# Nanobody mutations at a helical surface of a Fido domain protein

The nanobody covers a mostly helical surface on a bacterial Fido domain-containing protein. Valine, alanine, isoleucine and leucine side chains make up much of this surface, with charged residues and stretches of loop alongside them.

Target sequence: MTWDWIQPSVVYAIHDKQLAEHGGAAGIKDRNLIESALARPQQRATYGNPPPDAADLAAAYAFGIVRNHGFNDGNKRIAWILARLFLALNKCTLQFDQSEAYTTMMSLSAGNLGEQEFAEWLRQRIV

Starting nanobody: DVQLVESGGGLVQPGGSLRLSCAASGFTPSTIAMGWFRQAPGKEREFIGAIILMVDVAYYEVSEKGRFTISRDNSKNTLYLQMNSLRPEDTAVYYCAADRRLRITSGWDYWGQGTLVTVSS

Predicted starting complex, target first:
Amino acid sequence: MTWDWIQPSVVYAIHDKQLAEHGGAAGIKDRNLIESALARPQQRATYGNPPPDAADLAAAYAFGIVRNHGFNDGNKRIAWILARLFLALNKCTLQFDQSEAYTTMMSLSAGNLGEQEFAEWLRQRIV
Amino acid sequence: DVQLVESGGGLVQPGGSLRLSCAASGFTPSTIAMGWFRQAPGKEREFIGAIILMVDVAYYEVSEKGRFTISRDNSKNTLYLQMNSLRPEDTAVYYCAADRRLRITSGWDYWGQGTLVTVSS
């Protein structure tokens, strides 16, 4: 399966816009943590067994960003955006309730929802 | 089908500014990005920058940062390229493009006819 990946320059541009719109601490806490998070879905696609689907890879993006805390602020919002963008790039249409998505992302960020559970939540909402 | 029509090209003096427009129609839900490319005589087509429609975020080829700005009028489905501090080496045919993926390469899905920008004294 050939996947369309999100380039790092796109991630940084999204973060800049999110800070301009929502406020928060500017800048990057650790660029290596961001790059590591962005490499995670590609590593899963290469080495995963069974091979991952689009929901697995979108979840890997979101989990990596939230877990690694590479940005000073906005990691949760960026994680959600990257999951949505990855699915769209790979021809998956996601339908979701906004308040449910918010609650789900809070649980993922707090460690109360695992990466695989989040992937399943996404998978059930791909139409 | 997606159709893209560029306008705003012309002759401009070095140091000048120019704004190109791209009127888009026939978008499908699968369209992810709109962008600008250019091709100087005898050179390969090069990526300038793009906007991601879902989040309205622009990103640029590193070498073009600072002089060029991409923006969009969502209500009119129009993409803009603001070019400042123009130089003779910016002389090229400028193309609007739309894609169902986010690629840097020239393999985008839909293309306009192009508009010529000439920067000369």
């Amino acid at each position: 399966m050939t996947w369309d990946w999100i380039q790092p320059s796109v991630v940084y541009a999204i973060h800049d816009k999110q800070l301009a719109e929502h406020g928060g601490a500017a800048g990057i806490k650790d660029r290596n943590l961001i790059e590591s998070a962005l490499a995670r879905p590609q590593q899963r696609a290469t080495y995963g067994n069974p091979p991952p689907d689009a929901a697995d890879l979108a979840a890997a993006y979101a989990f990596g960003i939230v877990r690694n805390h590479g940005f000073n602020d906005g990691n949760k919002r960026i994680a959600w955006i990257l999951a949505r963008l990855f699915l769209a790039l790979n021809k998956c249409t996601l339908q979701f309730d906004q308040s449910e998505a918010y609650t789900t992302m809070m649980s993922l960020s707090a460690g109360n929802l695992g990466e695989q559970e989040f992937a399943e939540w996404l998978r059930q909402r791909i139409v | 089908d997606v159709q893209l029509v560029e306008s705003g090209g012309g002759l401009v003096q070095p140091g000048g500014s120019l704004r190109l427009s791209c009127a888009a129609s026939g978008f499908t839900p699968s369209t992810i990005a709109m962008g600008w490319f250019r091709q100087a005589p005898g050179k390969e087509r090069e990526f300038i920058g793009a906007i991601i429609l879902m989040v309205d975020v622009a990103y640029y080829e590193v070498s073009e940062k600072g002089r060029f700005t991409i923006s969009r009028d969502n209500s009119k489905n129009t993409l803009y390229l603001q070019m400042n501090s123009l130089r003779p080496e910016d002389t090229a045919v400028y193309y609007c493009a739309a894609d169902r993926r986010l690629r840097i390469t020239s393999g985008w899905d839909y293309w306009g006819q192009g508009t010529l920008v000439t920067v000369s004294s």

All structures and changes in binding described here come from computation, not experiment. Residues are numbered sequentially along each chain, without an antibody numbering scheme. Mutations are always in the nanobody, and each variant is built on and compared with the parent, meaning the best design up to that point.

## The CDR2 and CDR3 footprint

V57Q/L102V changes one hydrophobic residue in each of these loops. In the starting design, V57 of CDR2 lies against target A13, I14 and K17, while L102 of CDR3 rests on target L89. Predicted binding is reduced, and the starting design remains the parent. The variant cannot be placed reliably on the target, so its contacts are unknown. Glutamine brings a polar amide to a largely nonpolar spot and valine has less reach than leucine, so either mutation could be responsible.

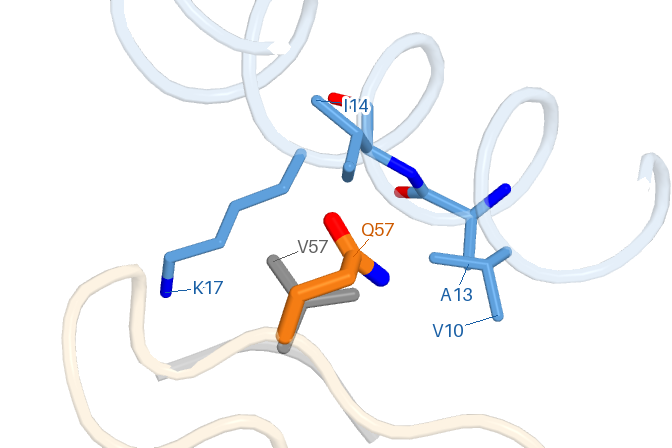
V57Q is shown with the variant laid onto the parent's pose, the old side chain in gray, the new one in orange, and target V10, A13, I14 and K17 in blue. Throughout, dashed lines are the polar contacts of just the one model drawn; the text goes by what most predictions agree on, which may be fewer bonds.

I104Y puts an aromatic ring with a hydroxyl at a CDR3 position where isoleucine touches target Q7. Predicted binding is essentially unchanged, and the mutation is not kept. The tyrosine retains the Q7 contact and adds a hydrogen bond to target S9, while nanobody D56 gains a salt bridge with target K17. Such polar contacts may do little more than replace interactions with water.

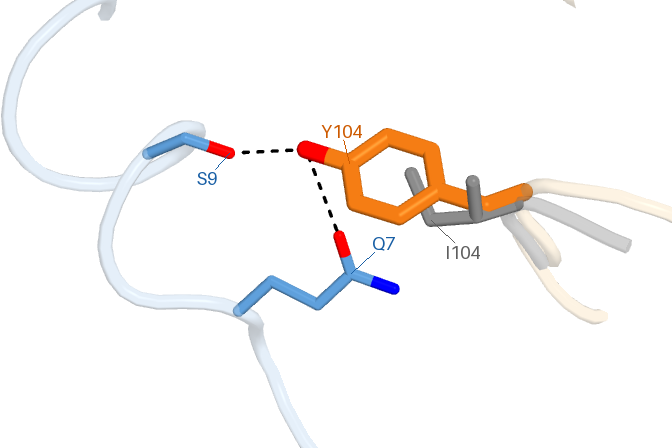
I104Y is shown beside target Q7 and S9.

I52D/D56T alters two CDR2 residues: I52 sits against target V10, and D56 makes a backbone hydrogen bond to target K17. The pair greatly reduces predicted binding and is dropped. No dependable bound arrangement emerges. A likely cost is the aspartate at position 52, whose charge would have to shed water beside a valine, although removing the acid near target K17 may also matter.

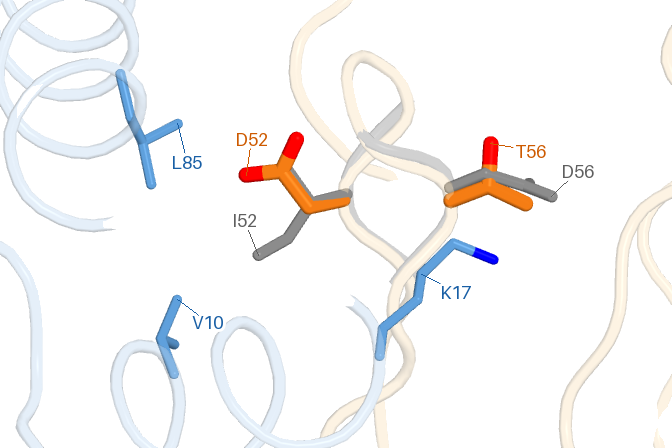
I52D/D56T is laid onto the parent's pose, with target V10, K17 and L85 drawn.

## CDR3 near target D4 and K91

M34V/R101G shortens one side chain in CDR1 and removes another in CDR3. M34 has no lasting contact with the target. R101 lies against target D4 and forms a salt bridge with it, but is also near the positive charge of target K91. Predicted binding is improved, and this variant becomes the parent.

V34 makes no regular target contact either, and G101 only grazes target L89. Elsewhere, nanobody V55 now meets target I81, while I104 loses its contact with target Q7. Relief from repulsion by K91, or the backbone freedom of glycine, may outweigh the lost salt bridge. This variant cannot separate those effects from any that V34 has within the nanobody.

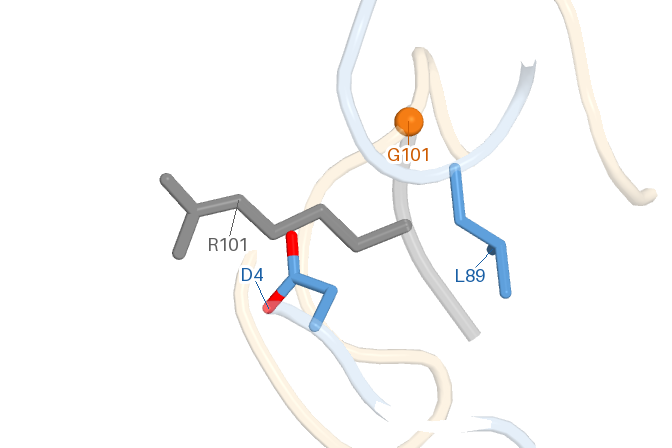
R101G is shown with target D4 and L89.

G101E places a negative charge at the same position, where glycine just brushes target L89. Predicted binding is sharply reduced, so glycine stays. The model gives no trustworthy placement for this variant. An acid might seem a good partner for target K91, but target D4 is also nearby. With both charges in the neighborhood, a long charged side chain of either sign may be hard to accommodate, or the loop may need glycine's flexibility.

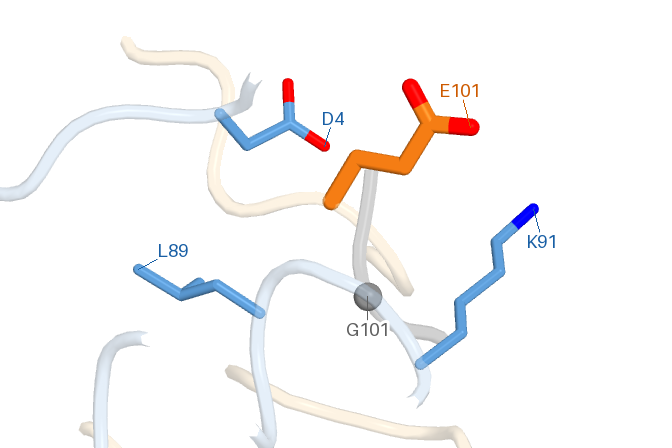
G101E is shown among target D4, L89 and K91.

## CDR2 around target I14 and K17

V55I/W108H enlarges a CDR2 valine that touches target I81 and replaces a CDR3 tryptophan that has no consistent target contact. This improves predicted binding, and both mutations are carried forward. I55 reaches target I14 as well as I81 and makes a backbone hydrogen bond to target K17, while H108 gains no contact. Fuller packing between the two target isoleucines is a plausible explanation, though neither mutation is tested alone.

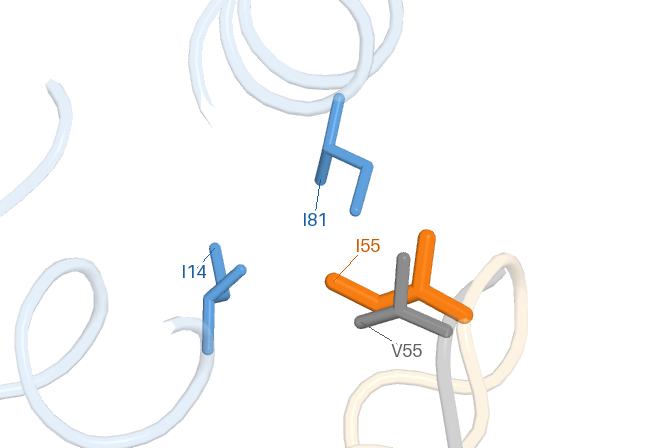
V55I is shown with target I14 and I81.

D56E/L102Y puts a larger side chain at each of two contact positions. In this parent, D56 has both a backbone hydrogen bond and a salt bridge with target K17, and L102 lies against target V10 and L89. Predicted binding is reduced, and neither mutation is kept. E56 preserves the hydrogen bond but loses the salt bridge, and Y102 has no stable hold on the target. The longer acid may position its charge less well, and the tyrosine ring may not fit where leucine does.

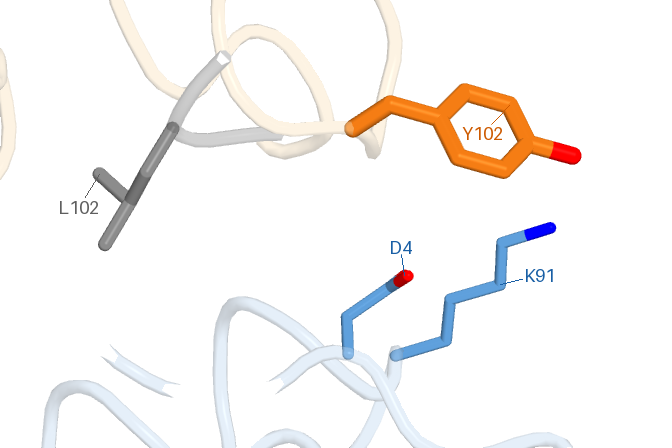
L102Y is shown with the parent laid onto the variant's pose, alongside target D4 and K91.

L53I/V57T makes two CDR2 mutations that roughly preserve size. L53 does not regularly touch the target, whereas V57 contacts target A13, I14 and K17. The variant has reduced predicted binding and is set aside. T57 keeps the same neighbors and I53 gains none, but nanobody I52 loses its contact with target V10. Threonine may pay for bringing a hydroxyl against nonpolar atoms, or the altered branching at position 53 may shift the loop.

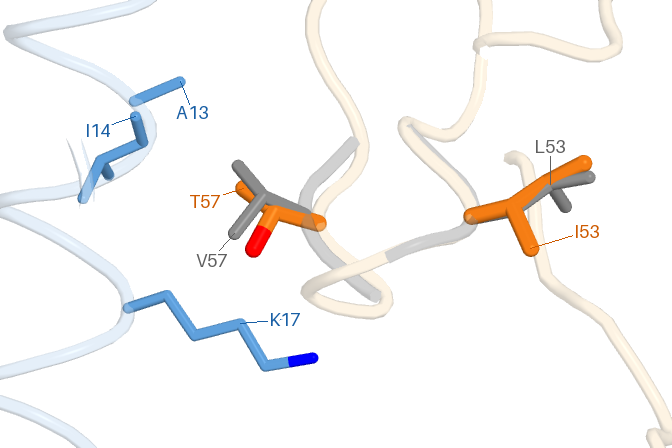
L53I/V57T is shown with target A13, I14 and K17.

M54I/V57I introduces isoleucine at two CDR2 contacts. M54 lies along target R84 and L85, and V57 still meets target A13, I14 and K17. Predicted binding is greatly reduced, leaving the parent in place. The bound arrangement is too uncertain to assign contacts. Because both positions remain hydrophobic, shape is the likelier problem: isoleucine lacks the reach and flexibility of methionine, and it needs more room than valine.

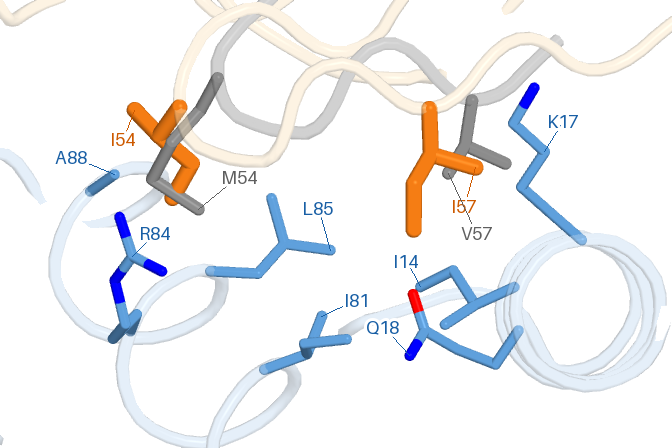
M54I/V57I is shown with target I14, K17, Q18, I81, R84, L85 and A88.

I55D/G107E adds two acids. I55 contacts target I14 and I81 and has a backbone hydrogen bond to target K17, while G107 in CDR3 has no persistent target contact. The result is a large reduction in predicted binding, and both mutations are discarded. The variant has no well-defined position on the target. Aspartate between two isoleucines would probably be costly even with K17 nearby, and replacing the glycine could also disturb CDR3.

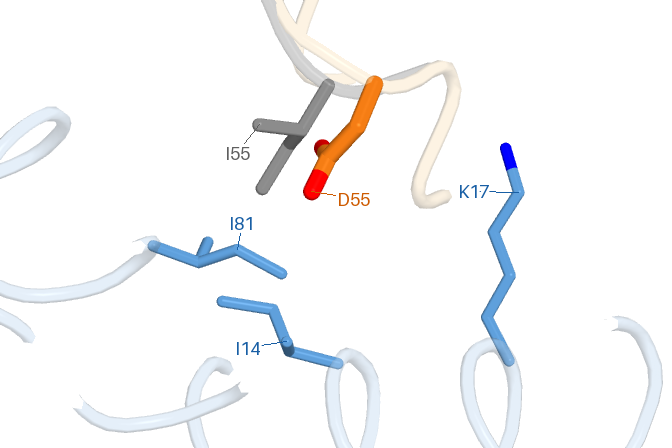
I55D is shown beside target I14, K17 and I81.

## CDR3 around target Q7 and L89

R100Y exchanges a positive side chain for an aromatic one at a position that only skims target L89. Predicted binding is about unchanged, and the arginine is retained. Y100 makes a similarly faint contact, this time with target K91. The position appears to be peripheral, with neither side chain contributing much.

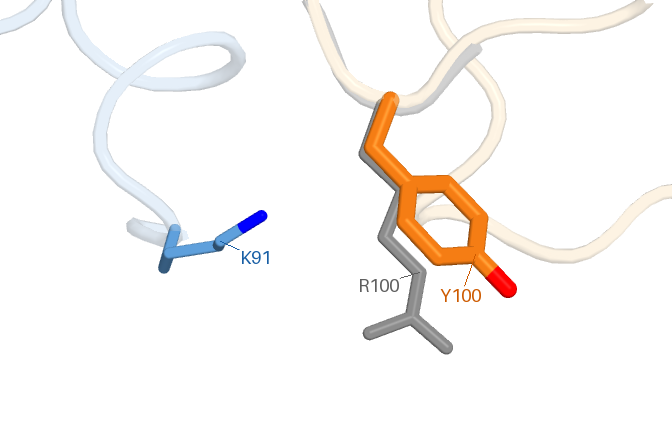
R100Y is shown next to target K91.

I104F places a nonpolar ring at a position where, in this parent, isoleucine has no sustained target contact. Predicted binding is greatly improved, and the variant becomes the parent. F104 has no sustained target contact either, so its own contacts do not explain the gain. Its neighbors do change: nanobody L102 now reaches target Q7, and nanobody R103 forms a hydrogen bond to the backbone of target W5.

Phenylalanine may therefore act by settling CDR3 into a better-fitting shape. Tyrosine brought no comparable gain here, but it was tested in the starting design, so the difference could lie in its hydroxyl or in the mutations acquired since.

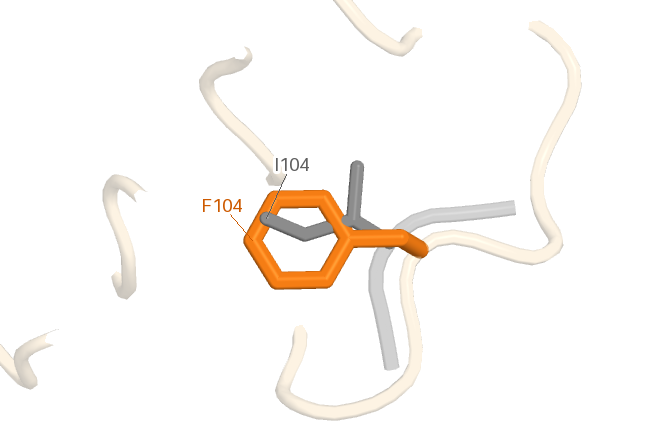
I104F is shown with no target residue close enough to be drawn.

I32V/G101R shortens a CDR1 isoleucine that rests on target A88 and L89, and restores arginine where glycine lightly touches target L89. Predicted binding is strongly reduced, and the parent stands. V32 keeps the L89 contact but loses A88. R101 touches target D4 again, this time without a salt bridge. Nanobody L102 and R103 both lose contact with target Q7, and R103 also loses its hydrogen bond to target W5. This fits the idea that a long charged residue at position 101 unsettles CDR3, although the smaller residue at 32 may share the blame.

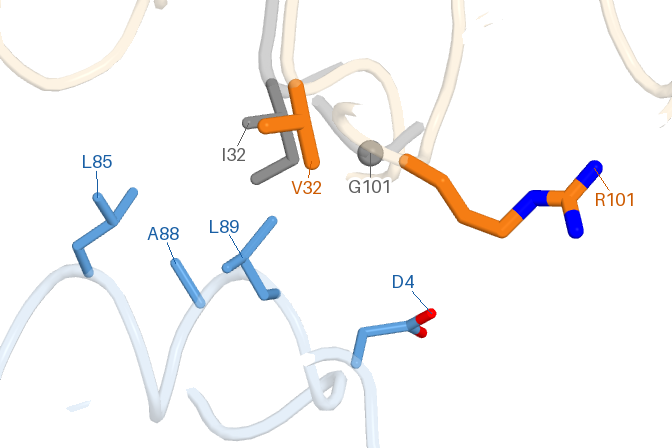
I32V/G101R is shown with target D4, L85, A88 and L89.

L102V, now on its own, shortens a leucine that spans target Q7, V10 and L89. It greatly reduces predicted binding, so leucine is kept. V102 reaches only L89, and neighboring R103 loses both its contact with target Q7 and its hydrogen bond to target W5. Leucine's length and shape probably let it bridge this surface while holding the adjacent loop in place. The earlier paired mutations to valine and tyrosine at this position are consistent with that reading.

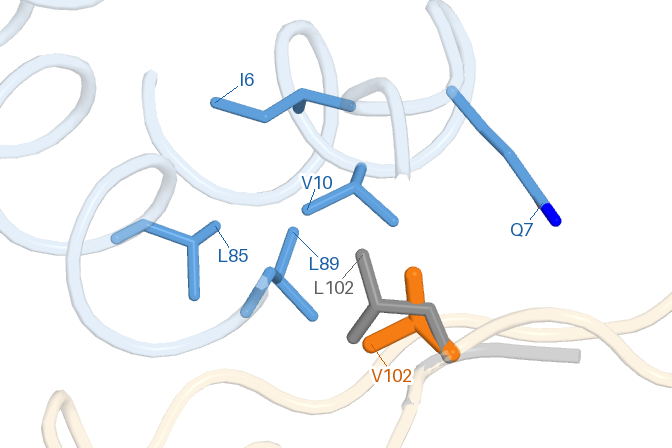
L102V is shown with target I6, Q7, V10, L85 and L89.

## CDR2 between target A13 and I81

I55Y/V57E changes two CDR2 residues that share target I14. I55 also touches target I81, and V57 also touches target A13 and K17. Predicted binding is much reduced, and the mutations are not adopted. The modelled complex is too uncertain for new contacts to be read. Tyrosine may be too bulky at position 55, and glutamate at 57 would bring a charge against nonpolar surface, a cost that the nearby lysine may not repay.

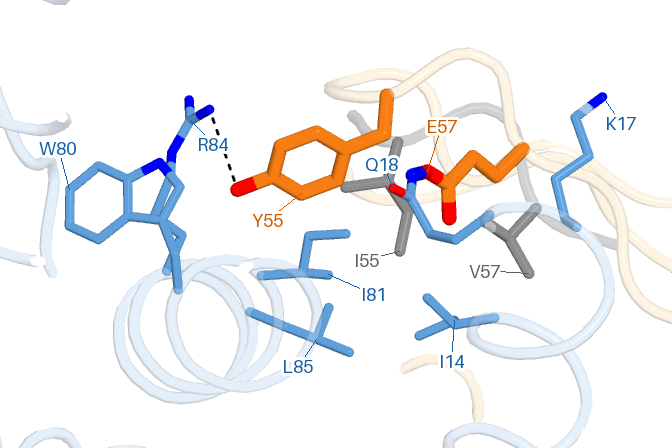
I55Y/V57E is shown with target I14, K17, Q18, W80, I81, R84 and L85.

## The whole interface

The best design is M34V/V55I/R101G/I104F/W108H. Its predicted binding is greatly improved over that of the starting nanobody, and its interface is modelled with confidence.

Final nanobody: DVQLVESGGGLVQPGGSLRLSCAASGFTPSTIAVGWFRQAPGKEREFIGAIILMIDVAYYEVSEKGRFTISRDNSKNTLYLQMNSLRPEDTAVYYCAADRGLRFTSGHDYWGQGTLVTVSS

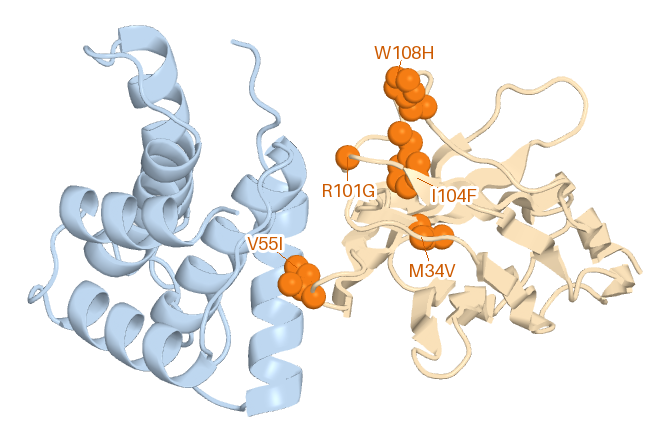
The whole final complex is shown with the target in pale blue, the nanobody in pale orange, and the side chains that differ from the start as orange spheres.

The predictions favor closely fitted nonpolar side chains over the target's helices. In CDR2, I52 covers target V10 and L85, M54 lies along target R84 and L85, I55 bridges target I14 and I81, V57 meets target A13, I14 and K17, and Y59 touches target V10. I32 in CDR1 covers target A88 and L89, and L102 in CDR3 spans target Q7, V10 and L89. Among these residues, only L102 is tested by a single mutation. The other preferences rest on paired mutations or, for Y59, on the modelled contact alone.

Polar contacts flank this packing, with nanobody D56 paired to target K17 and nanobody R103 bonded to the backbone of target W5. The predictions also favor glycine at 101 and phenylalanine at 104, which hardly touch the target and probably help by shaping CDR3. Position 100 accepts either arginine or tyrosine.

They disfavor charged or polar replacements at nanobody positions 52, 55 and 57, long charged side chains at 101, and a shorter or aromatic residue at 102. Even conservative swaps among the packing residues can reduce predicted binding, so this surface appears to need the right length and branching as well as hydrophobicity.